# Swapping side chains on a minibinder for an FAD-binding FR-type domain

A tyrosine flanked by two aspartates marked the binding site on the target, an FAD-binding FR-type domain-containing protein from Bacillota. The starting binder was a helical miniprotein of 79 residues. All structures and binding changes here came from a computational model judging predicted interfaces, not from measurement.

Target sequence: MYKIMKAEKLADKIFLMDVHAPRVASHCEPGQFVIVKMDEKGERIPLTICDYDREAGTITIVVQEVGASTTKMGTLKEGDYFRDFTGPLGCASEFVHEDLETLKNKKCCL

Starting binder: QRRRERMRRFLRSAARSLEAKGKSSEIIQDAIEAFALLYLERRRRSRAEEARAVRRLADLFRELGLSEEQVRAFEEIFQ

Here is the predicted structure of the unmutated complex.
Amino acid sequence: MYKIMKAEKLADKIFLMDVHAPRVASHCEPGQFVIVKMDEKGERIPLTICDYDREAGTITIVVQEVGASTTKMGTLKEGDYFRDFTGPLGCASEFVHEDLETLKNKKCCL
Amino acid sequence: QRRRERMRRFLRSAARSLEAKGKSSEIIQDAIEAFALLYLERRRRSRAEEARAVRRLADLFRELGLSEEQVRAFEEIFQ
Repeated sequence: MYKIMKAEKLADKIFLMDVHAPRVASHCEPGQFVIVKMDEKGERIPLTICDYDREAGTITIVVQEVGASTTKMGTLKEGDYFRDFTGPLGCASEFVHEDLETLKNKKCCL
Repeated sequence: QRRRERMRRFLRSAARSLEAKGKSSEIIQDAIEAFALLYLERRRRSRAEEARAVRRLADLFRELGLSEEQVRAFEEIFQ
């Protein structure tokens, strides 16, 4: 059980949440992600860790509503819970350089 | 902390501006994730590597249509 401490819209179909997950917050590194699950039957959704606060025990995620599951996730409010919030997963550090190059490649296609 | 507050204010401002300029939610999300990774990586990067990455992302934000005031706010997060 992972409590949503803050939830806000940043733009249409993009929302930000701070989630209480102290074990993840104490171990995560830049470039890692979590896999979340809203309820027992919900699908597993990989989400990039966008910030963390090791002292508060919180993880920040920013999510684009692209399908039914992420759209449903966008209806959750402060005080709601995720069933699962698994992580940290993935490789740290080297991933950051690749993400900047990926964004630049998308700019070239704009 | 105070830097986190500036980071949140920049994210809100940038997302709103990019949306107003007609950027897709995919582009906005990618820009936010690139910023977030740079913001987090500063905890492990050298000053020189950080400065180069900040300049590159600042140039990208200008090309996406962020104002000079917004780009300055972004850069100040890393000072």

Binder helices 1 and 2 lay across the target's strands, reaching target Tyr52 and its neighbours Asp51 and Asp53. Each design was made from the reference, meaning the best binder up to that point.

## Design 1: Glu19→Tyr and Leu40→Lys

Glu19→Tyr with Leu40→Lys was worth a look, because it sharply impaired predicted binding. In helix 1, Glu19 had hydrogen-bonded to the backbone of target Asp12. In helix 2, Leu40 had nestled among target Pro30, Cys50, Asp51 and Tyr52. No reliable pose emerged. Burying a lysine's charge there may have been costly, though the tyrosine could also have been responsible.

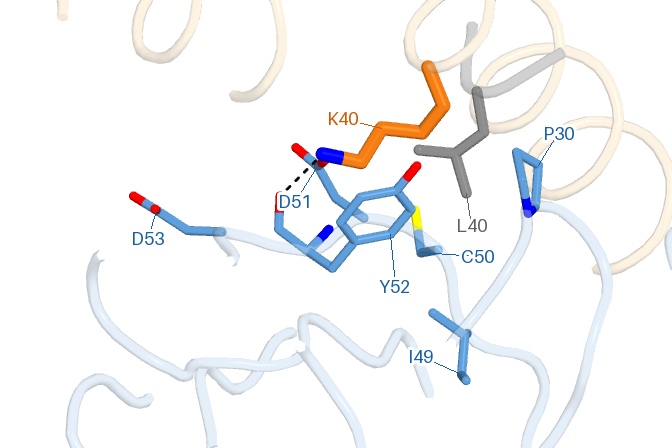
Leu40→Lys beside target Pro30, Cys50, Asp51 and Tyr52, with the old side chain gray, the new one orange and target residues blue. Here and below, any dashes link polar atoms that lie close in one sampled model; the description keeps to bonds found in a majority of the models.

## Design 2: Leu11→Tyr, Asp30→Ser and Ala36→Gly

Leu11→Tyr, Asp30→Ser and Ala36→Gly gave a binder predicted to be far looser than the reference. Leu11 in helix 1 had grazed target Leu16. In helix 2, Asp30 had formed a salt bridge with target Lys106, and Ala36 had rested on target Cys50. The variant could not be placed confidently. Both the lost charge and glycine's tendency to loosen helices were plausible causes.

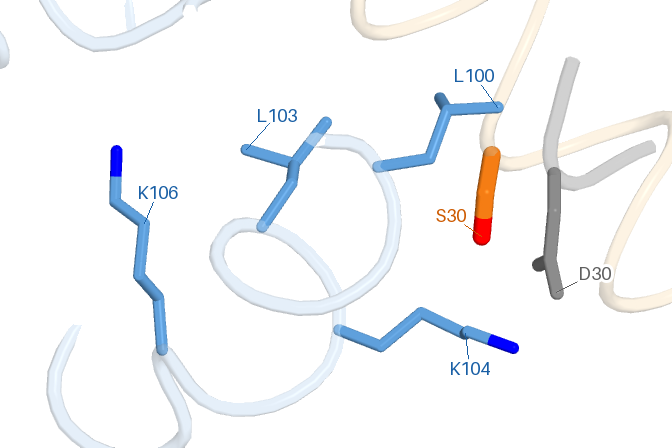
Asp30→Ser near target Leu103 and Lys106.

## Design 3: Asp30→Met, Arg44→Tyr and Arg45→Trp

Against the target, the Asp30→Met, Arg44→Tyr and Arg45→Trp variant was predicted to perform worse than the reference. Met30 lay against target Leu103 and Lys106 but could not keep the salt bridge. Where the loop arginines had made only glancing contact, Tyr44 hydrogen-bonded to target Glu29 and Trp45 leaned on target Val96. The added contacts apparently did not cover the cost.

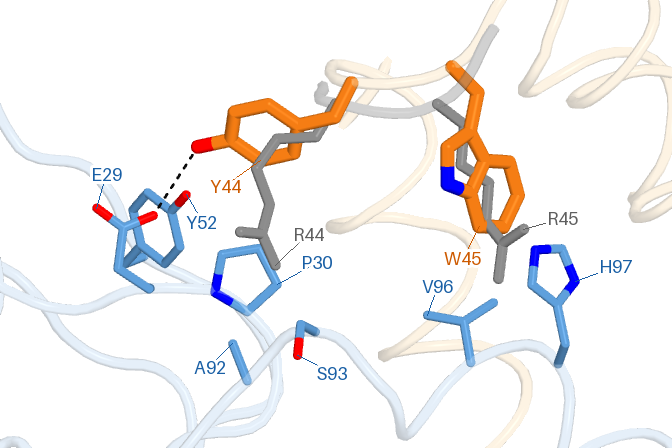
Arg44→Tyr and Arg45→Trp near target Glu29, Pro30 and Val96.

## Design 4: Arg4→Gly and Ser25→Arg

Arg4→Gly with Ser25→Arg merited a note, because it greatly weakened modelled binding. Arg4 in helix 1 had paired with target Asp51 and Asp53 and bonded to the backbone of target Tyr52. Ser25 in helix 2 had fitted against target Ile14 and Gln64. With no dependable pose to inspect, lost charge pairing and crowding by Arg25 both remained suspects.

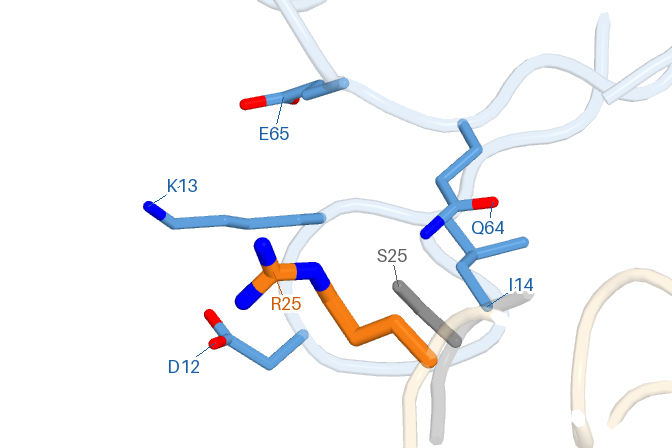
Ser25→Arg beside target Lys13, Ile14 and Gln64.

## Design 5: Arg8→His and Ala31→Trp

Arg8→His with Ala31→Trp was logged as a binder expected to be looser than the reference. Arg8 in helix 1 had formed a salt bridge with target Asp18 and a hydrogen bond with target Thr60. The shorter, mostly neutral histidine hardly reached either. That loss probably outweighed the new packing of Trp31, in helix 2, against target Leu103 and Lys107.

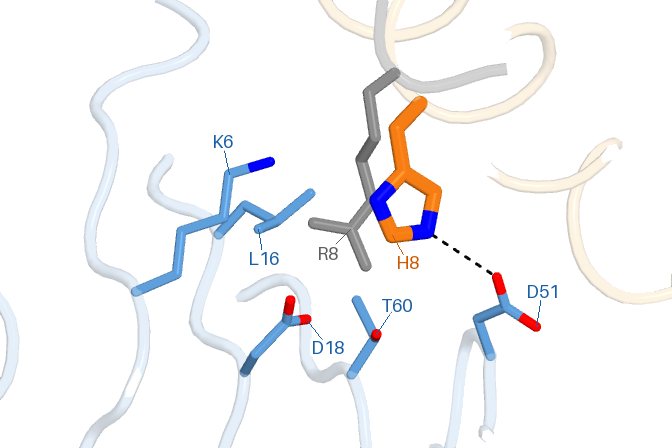
Arg8→His among target Leu16, Asp18 and Thr60.

## Design 6: Glu26→Lys, Asp30→Ala and Leu60→Ile

The Glu26→Lys, Asp30→Ala and Leu60→Ile variant fared far worse than the reference in the prediction. Helix 2 lost its salt bridges to target Lys106, and Lys26 put a positive charge beside that residue. Ile60 in helix 3 kept target Leu103 but lost target Lys107. Turning attraction into repulsion seemed the likeliest explanation.

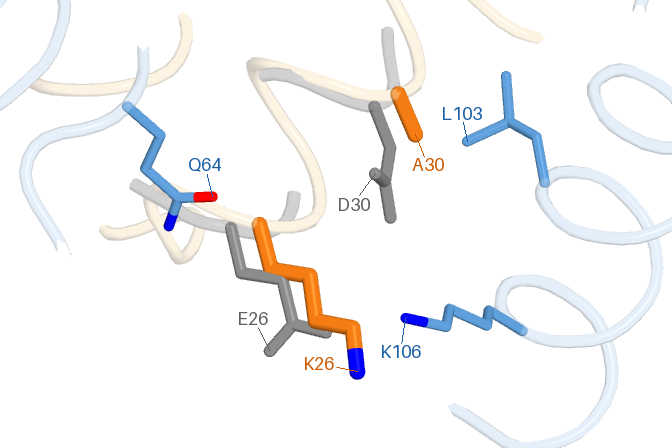
Asp30→Ala and Glu26→Lys near target Gln64, Leu103 and Lys106.

## Design 7: Leu11→Ile and Gln29→His

Leu11→Ile with Gln29→His was worth a look, because it improved predicted binding. Ile11 settled against target Leu10, whereas leucine had only brushed target Leu16. In helix 2, His29 kept glutamine's hydrogen bond to the backbone of target Val62 and extended its packing to target Val63. Binder Glu33 also gained a hydrogen bond to target Thr48. Either swap could have made the fit closer, and both entered the new reference.

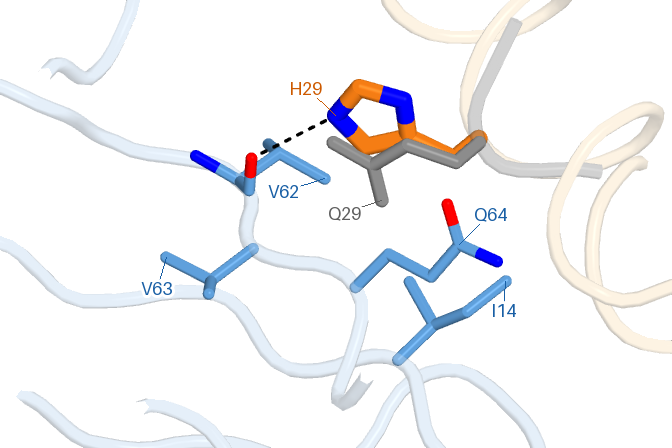
Gln29→His beside target Val62, Val63 and Gln64.

## Design 8: Ser25→Ala and Glu33→Ile

Ser25→Ala and Glu33→Ile gave a binder predicted to be tighter than the reference. Both helix 2 positions gave up hydrogen bonds yet kept their packing, Ala25 against target Ile14 and Gln64, and Ile33 against target Thr48. Polar groups must shed water to enter an interface, and those bonds may not have repaid that cost. Both swaps were carried forward.

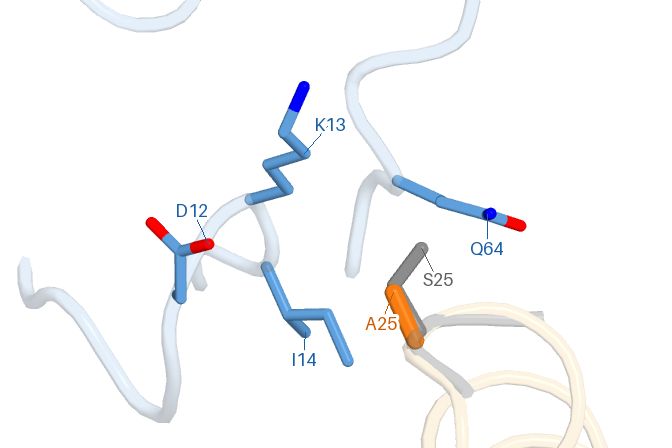
Ser25→Ala beside target Ile14 and Gln64.

## Design 9: Ile28→Tyr and Arg44→Lys

Against the target, the Ile28→Tyr and Arg44→Lys variant was computed to perform far worse than the reference. Ile28 in helix 2 had met target Ile14, while Arg44 by now paired with target Glu29. No convincing pose was found. Since lysine preserved the charge, the bulky tyrosine was the stronger suspect, though it was not tested alone.

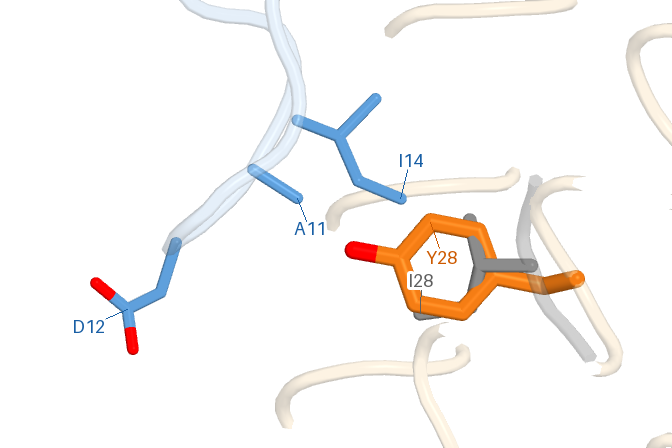
Ile28→Tyr near target Ala11, Asp12 and Ile14.

## Design 10: Ala15→Trp, Ala25→Glu and Tyr39→Asn

Ala15→Trp, Ala25→Glu and Tyr39→Asn drew attention, because together they severely impaired modelled binding. Ala15 in helix 1 had sat against target Leu10, and Ala25 against target Ile14 and Gln64. Tyr39 in helix 2 had only skimmed target Asp51. The binder's placement became uncertain, perhaps because neither alanine site had room for a large side chain.

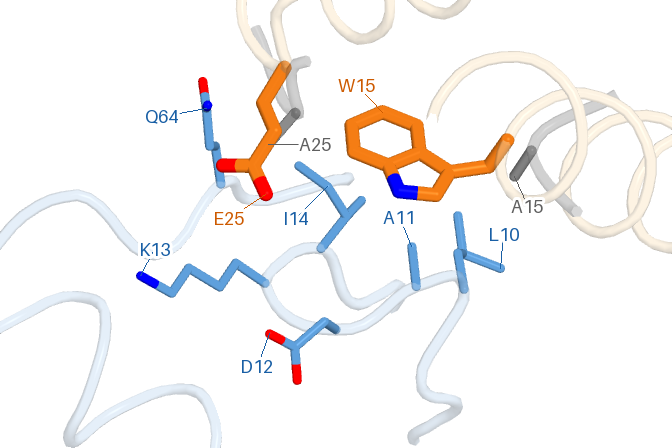
Ala25→Glu and Ala15→Trp near target Leu10, Ile14 and Gln64.

## Design 11: Ala36→Ser, Arg44→Gly and Leu60→Tyr

Ala36→Ser, Arg44→Gly and Leu60→Tyr were logged with predicted binding about level with the reference, and were not kept. Ser36 still rested on target Cys50. Gly44 lost the salt bridge to target Glu29, and Tyr60 lost touch with target Leu103. Neither of those contacts therefore appeared essential.

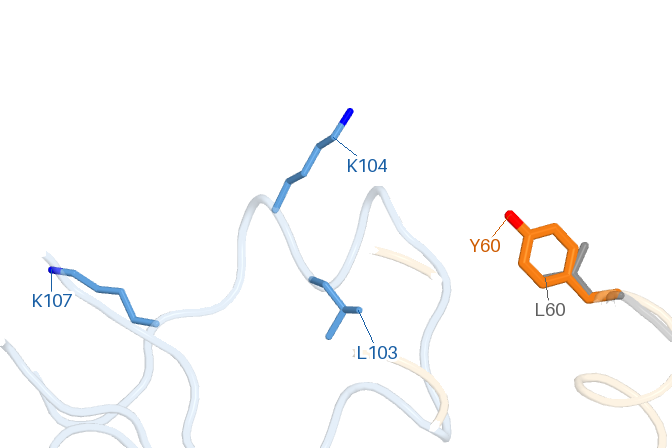
Leu60→Tyr near target Leu103, Lys104 and Lys107.

## Design 12: Arg45→Asn, Glu63→Lys and Leu64→Tyr

The Arg45→Asn, Glu63→Lys and Leu64→Tyr variant did worse than the reference in the model. In the loop, Asn45 scarcely reached target Val96, where arginine had packed. In helix 3, Glu63 had formed a salt bridge with target Lys107 and Leu64 had lain against it, but neither replacement held a lasting contact. Any of these losses could have contributed.

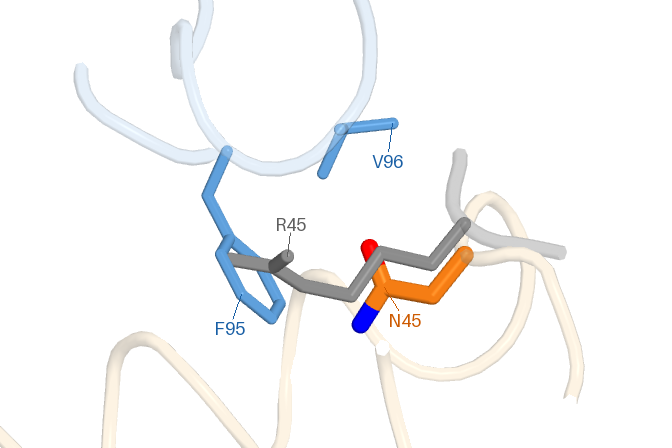
Arg45→Asn near target Phe95 and Val96.

## Design 13: Glu41→Gln, Leu60→His and Gln70→Leu

Glu41→Gln, Leu60→His and Gln70→Leu merited a note, because together they strengthened predicted binding. Gln41 in helix 2 lost glutamate's hydrogen bond to the backbone of target Ser93 and only grazed target Pro30 and Phe95. His60 let go of target Leu103, and position 70 in helix 4 had no stable target contact before or after. The contacts did not explain the gain. All three swaps joined the reference.

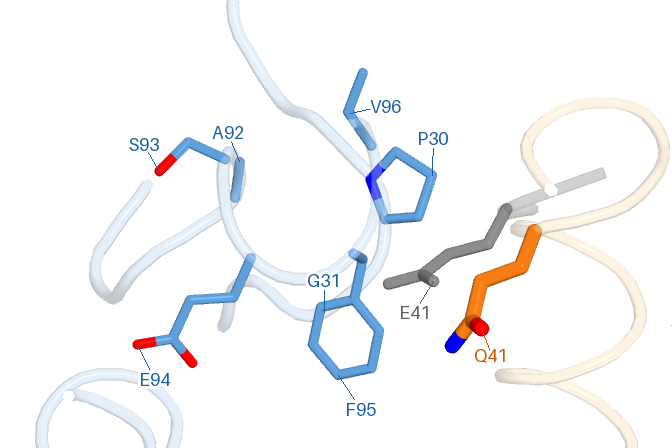
Glu41→Gln near target Pro30, Ser93 and Phe95.

## Design 14: Arg8→Met, Leu40→Val and Glu49→Lys

Arg8→Met, Leu40→Val and Glu49→Lys gave a binder expected to be far looser than the reference. Met8 touched target Leu16 but lost the polar links to target Asp18 and Thr60. Binder Arg4 took these over, abandoning target Tyr52 and Asp53. The shorter Val40 no longer reached target Cys50 or Asp51, and Lys49 in helix 3 merely brushed target Val96. The damage probably centred on binder positions 8 and 40.

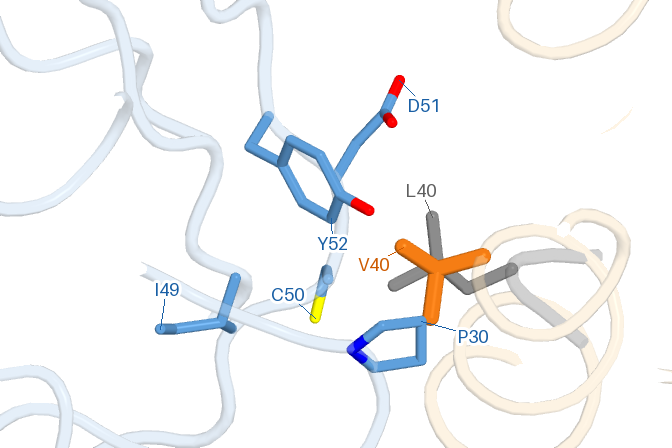
Leu40→Val among target Pro30, Cys50, Asp51 and Tyr52.

## Design 15: Ala25→Leu and Ile33→Val

Against the target, the Ala25→Leu and Ile33→Val variant was predicted to perform worse than the reference. Leu25 kept target Ile14 but traded target Gln64 for target Lys13, while Val33 still met target Thr48. A preference for small residues at position 25 would fit the earlier designs, although valine's smaller surface may also have mattered.

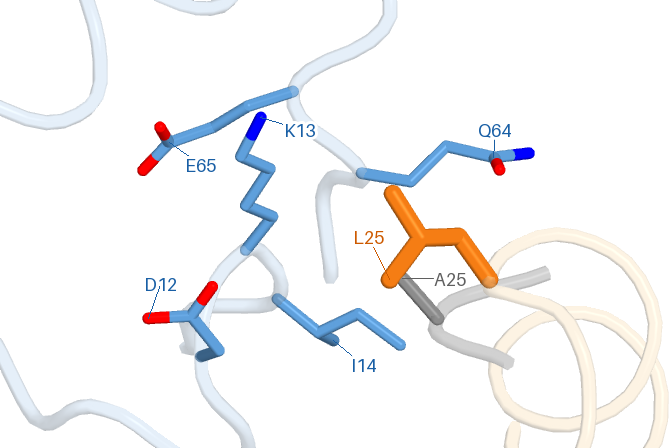
Ala25→Leu beside target Lys13, Ile14 and Gln64.

## Design 16: Ala15→Met and Ile33→Gln

Ala15→Met with Ile33→Gln was worth a look, because it greatly reduced computed binding. Alanine had packed against target Leu10 and isoleucine against target Thr48, but their replacements made only faint contact. Longer, more flexible side chains apparently fitted these spots less well than compact nonpolar ones.

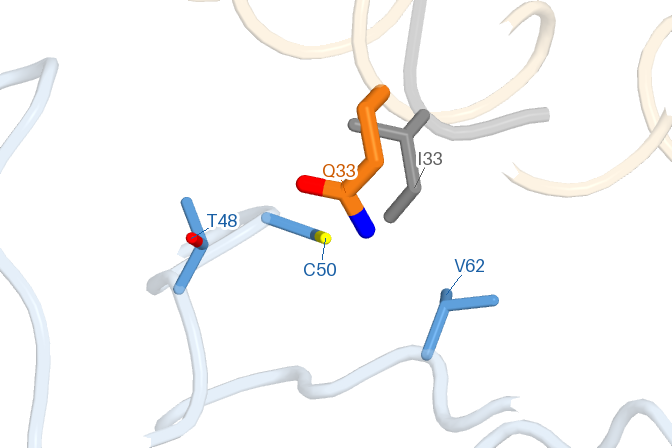
Ile33→Gln near target Thr48, Cys50 and Val62.

## Design 17: Ile28→Trp and Leu37→Gln

Ile28→Trp with Leu37→Gln was logged as a binder predicted to be far looser than the reference. Trp28 lost target Ile14, and position 37, further along helix 2, moved from target Thr48 to target Cys50. The whole pose shifted, with binder Arg4 leaving target Asp51 and Tyr52. As with tyrosine, a large ring at position 28 may not have fitted.

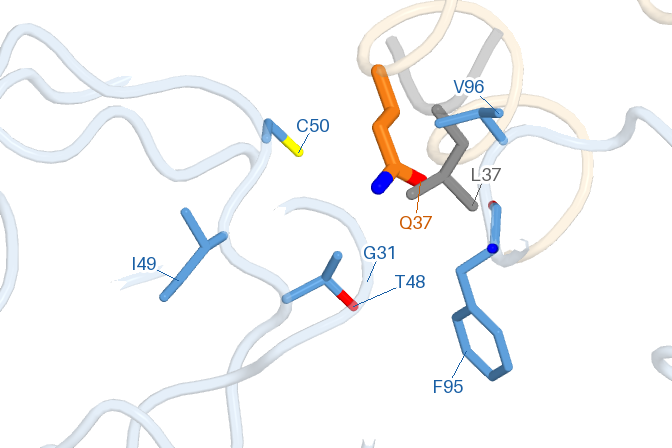
Leu37→Gln near target Thr48 and Cys50.

## Design 18: Met7→Asn and Arg44→Ile

The Met7→Asn and Arg44→Ile variant fared worse than the reference in the prediction. Asn7 in helix 1 lost methionine's packing against target Asp51. Ile44 exchanged the salt bridge to target Glu29 for contact with target Val96. Because design 11 had shed that bridge without evident cost, the loss of Met7 was a plausible but unproven cause.

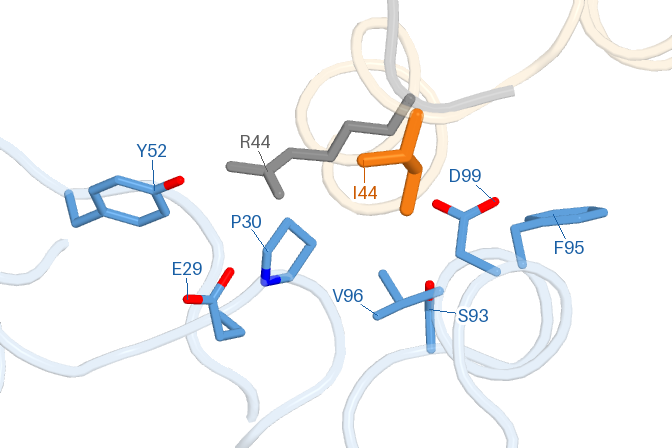
Arg44→Ile near target Glu29, Pro30 and Val96.

## What the predictions favoured

Design 13 was the best overall, with far better predicted binding than the start and a confidently modelled interface. It carried Leu11→Ile, Ser25→Ala, Gln29→His, Glu33→Ile, Glu41→Gln, Leu60→His and Gln70→Leu.

Final binder: QRRRERMRRFIRSAARSLEAKGKSAEIIHDAIIAFALLYLQRRRRSRAEEARAVRRLADHFRELGLSEELVRAFEEIFQ

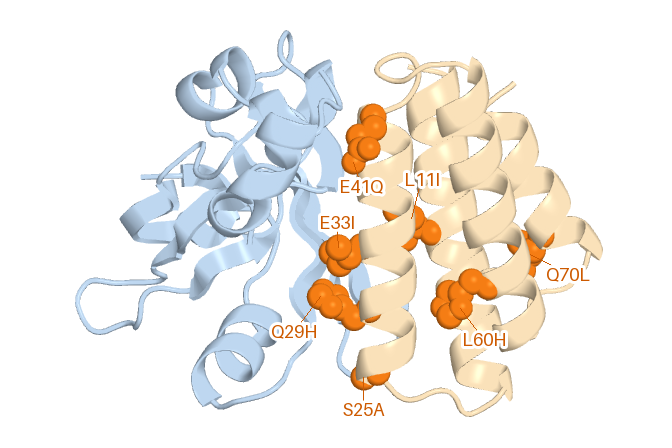
The final complex, with the target pale blue, the binder pale orange and side chains that differ from the start as orange spheres.

Swaps always came in groups, so preferences at single positions remained inferences. On binder helix 1, the predictions favoured long, positive side chains facing the target's acids: Arg4 at target Asp51 and Asp53, Arg8 at target Asp18, and the never-varied Arg12 at target Glu8. Beside them, binder Met7 lay against target Asp51, while Ile11 and the small Ala15 covered target Leu10.

On helix 2, they favoured mostly compact, nonpolar side chains: Ala25 and Ile28 at target Ile14, Ile32 at target Val62, Ile33 and Leu37 at target Thr48, and alanine or serine at position 36 over target Cys50. Binder His29 supplied a hydrogen bond to the target backbone, and Leu40 filled the patch beside target Tyr52. Binder positions 44 and 60 appeared more forgiving.

The predictions disfavoured bulk at binder positions 15 and 25, aromatic rings at 28, a shorter or charged residue at 40, positive charge facing target Lys106 or Lys107, and the removal of binder Arg4 or Arg8.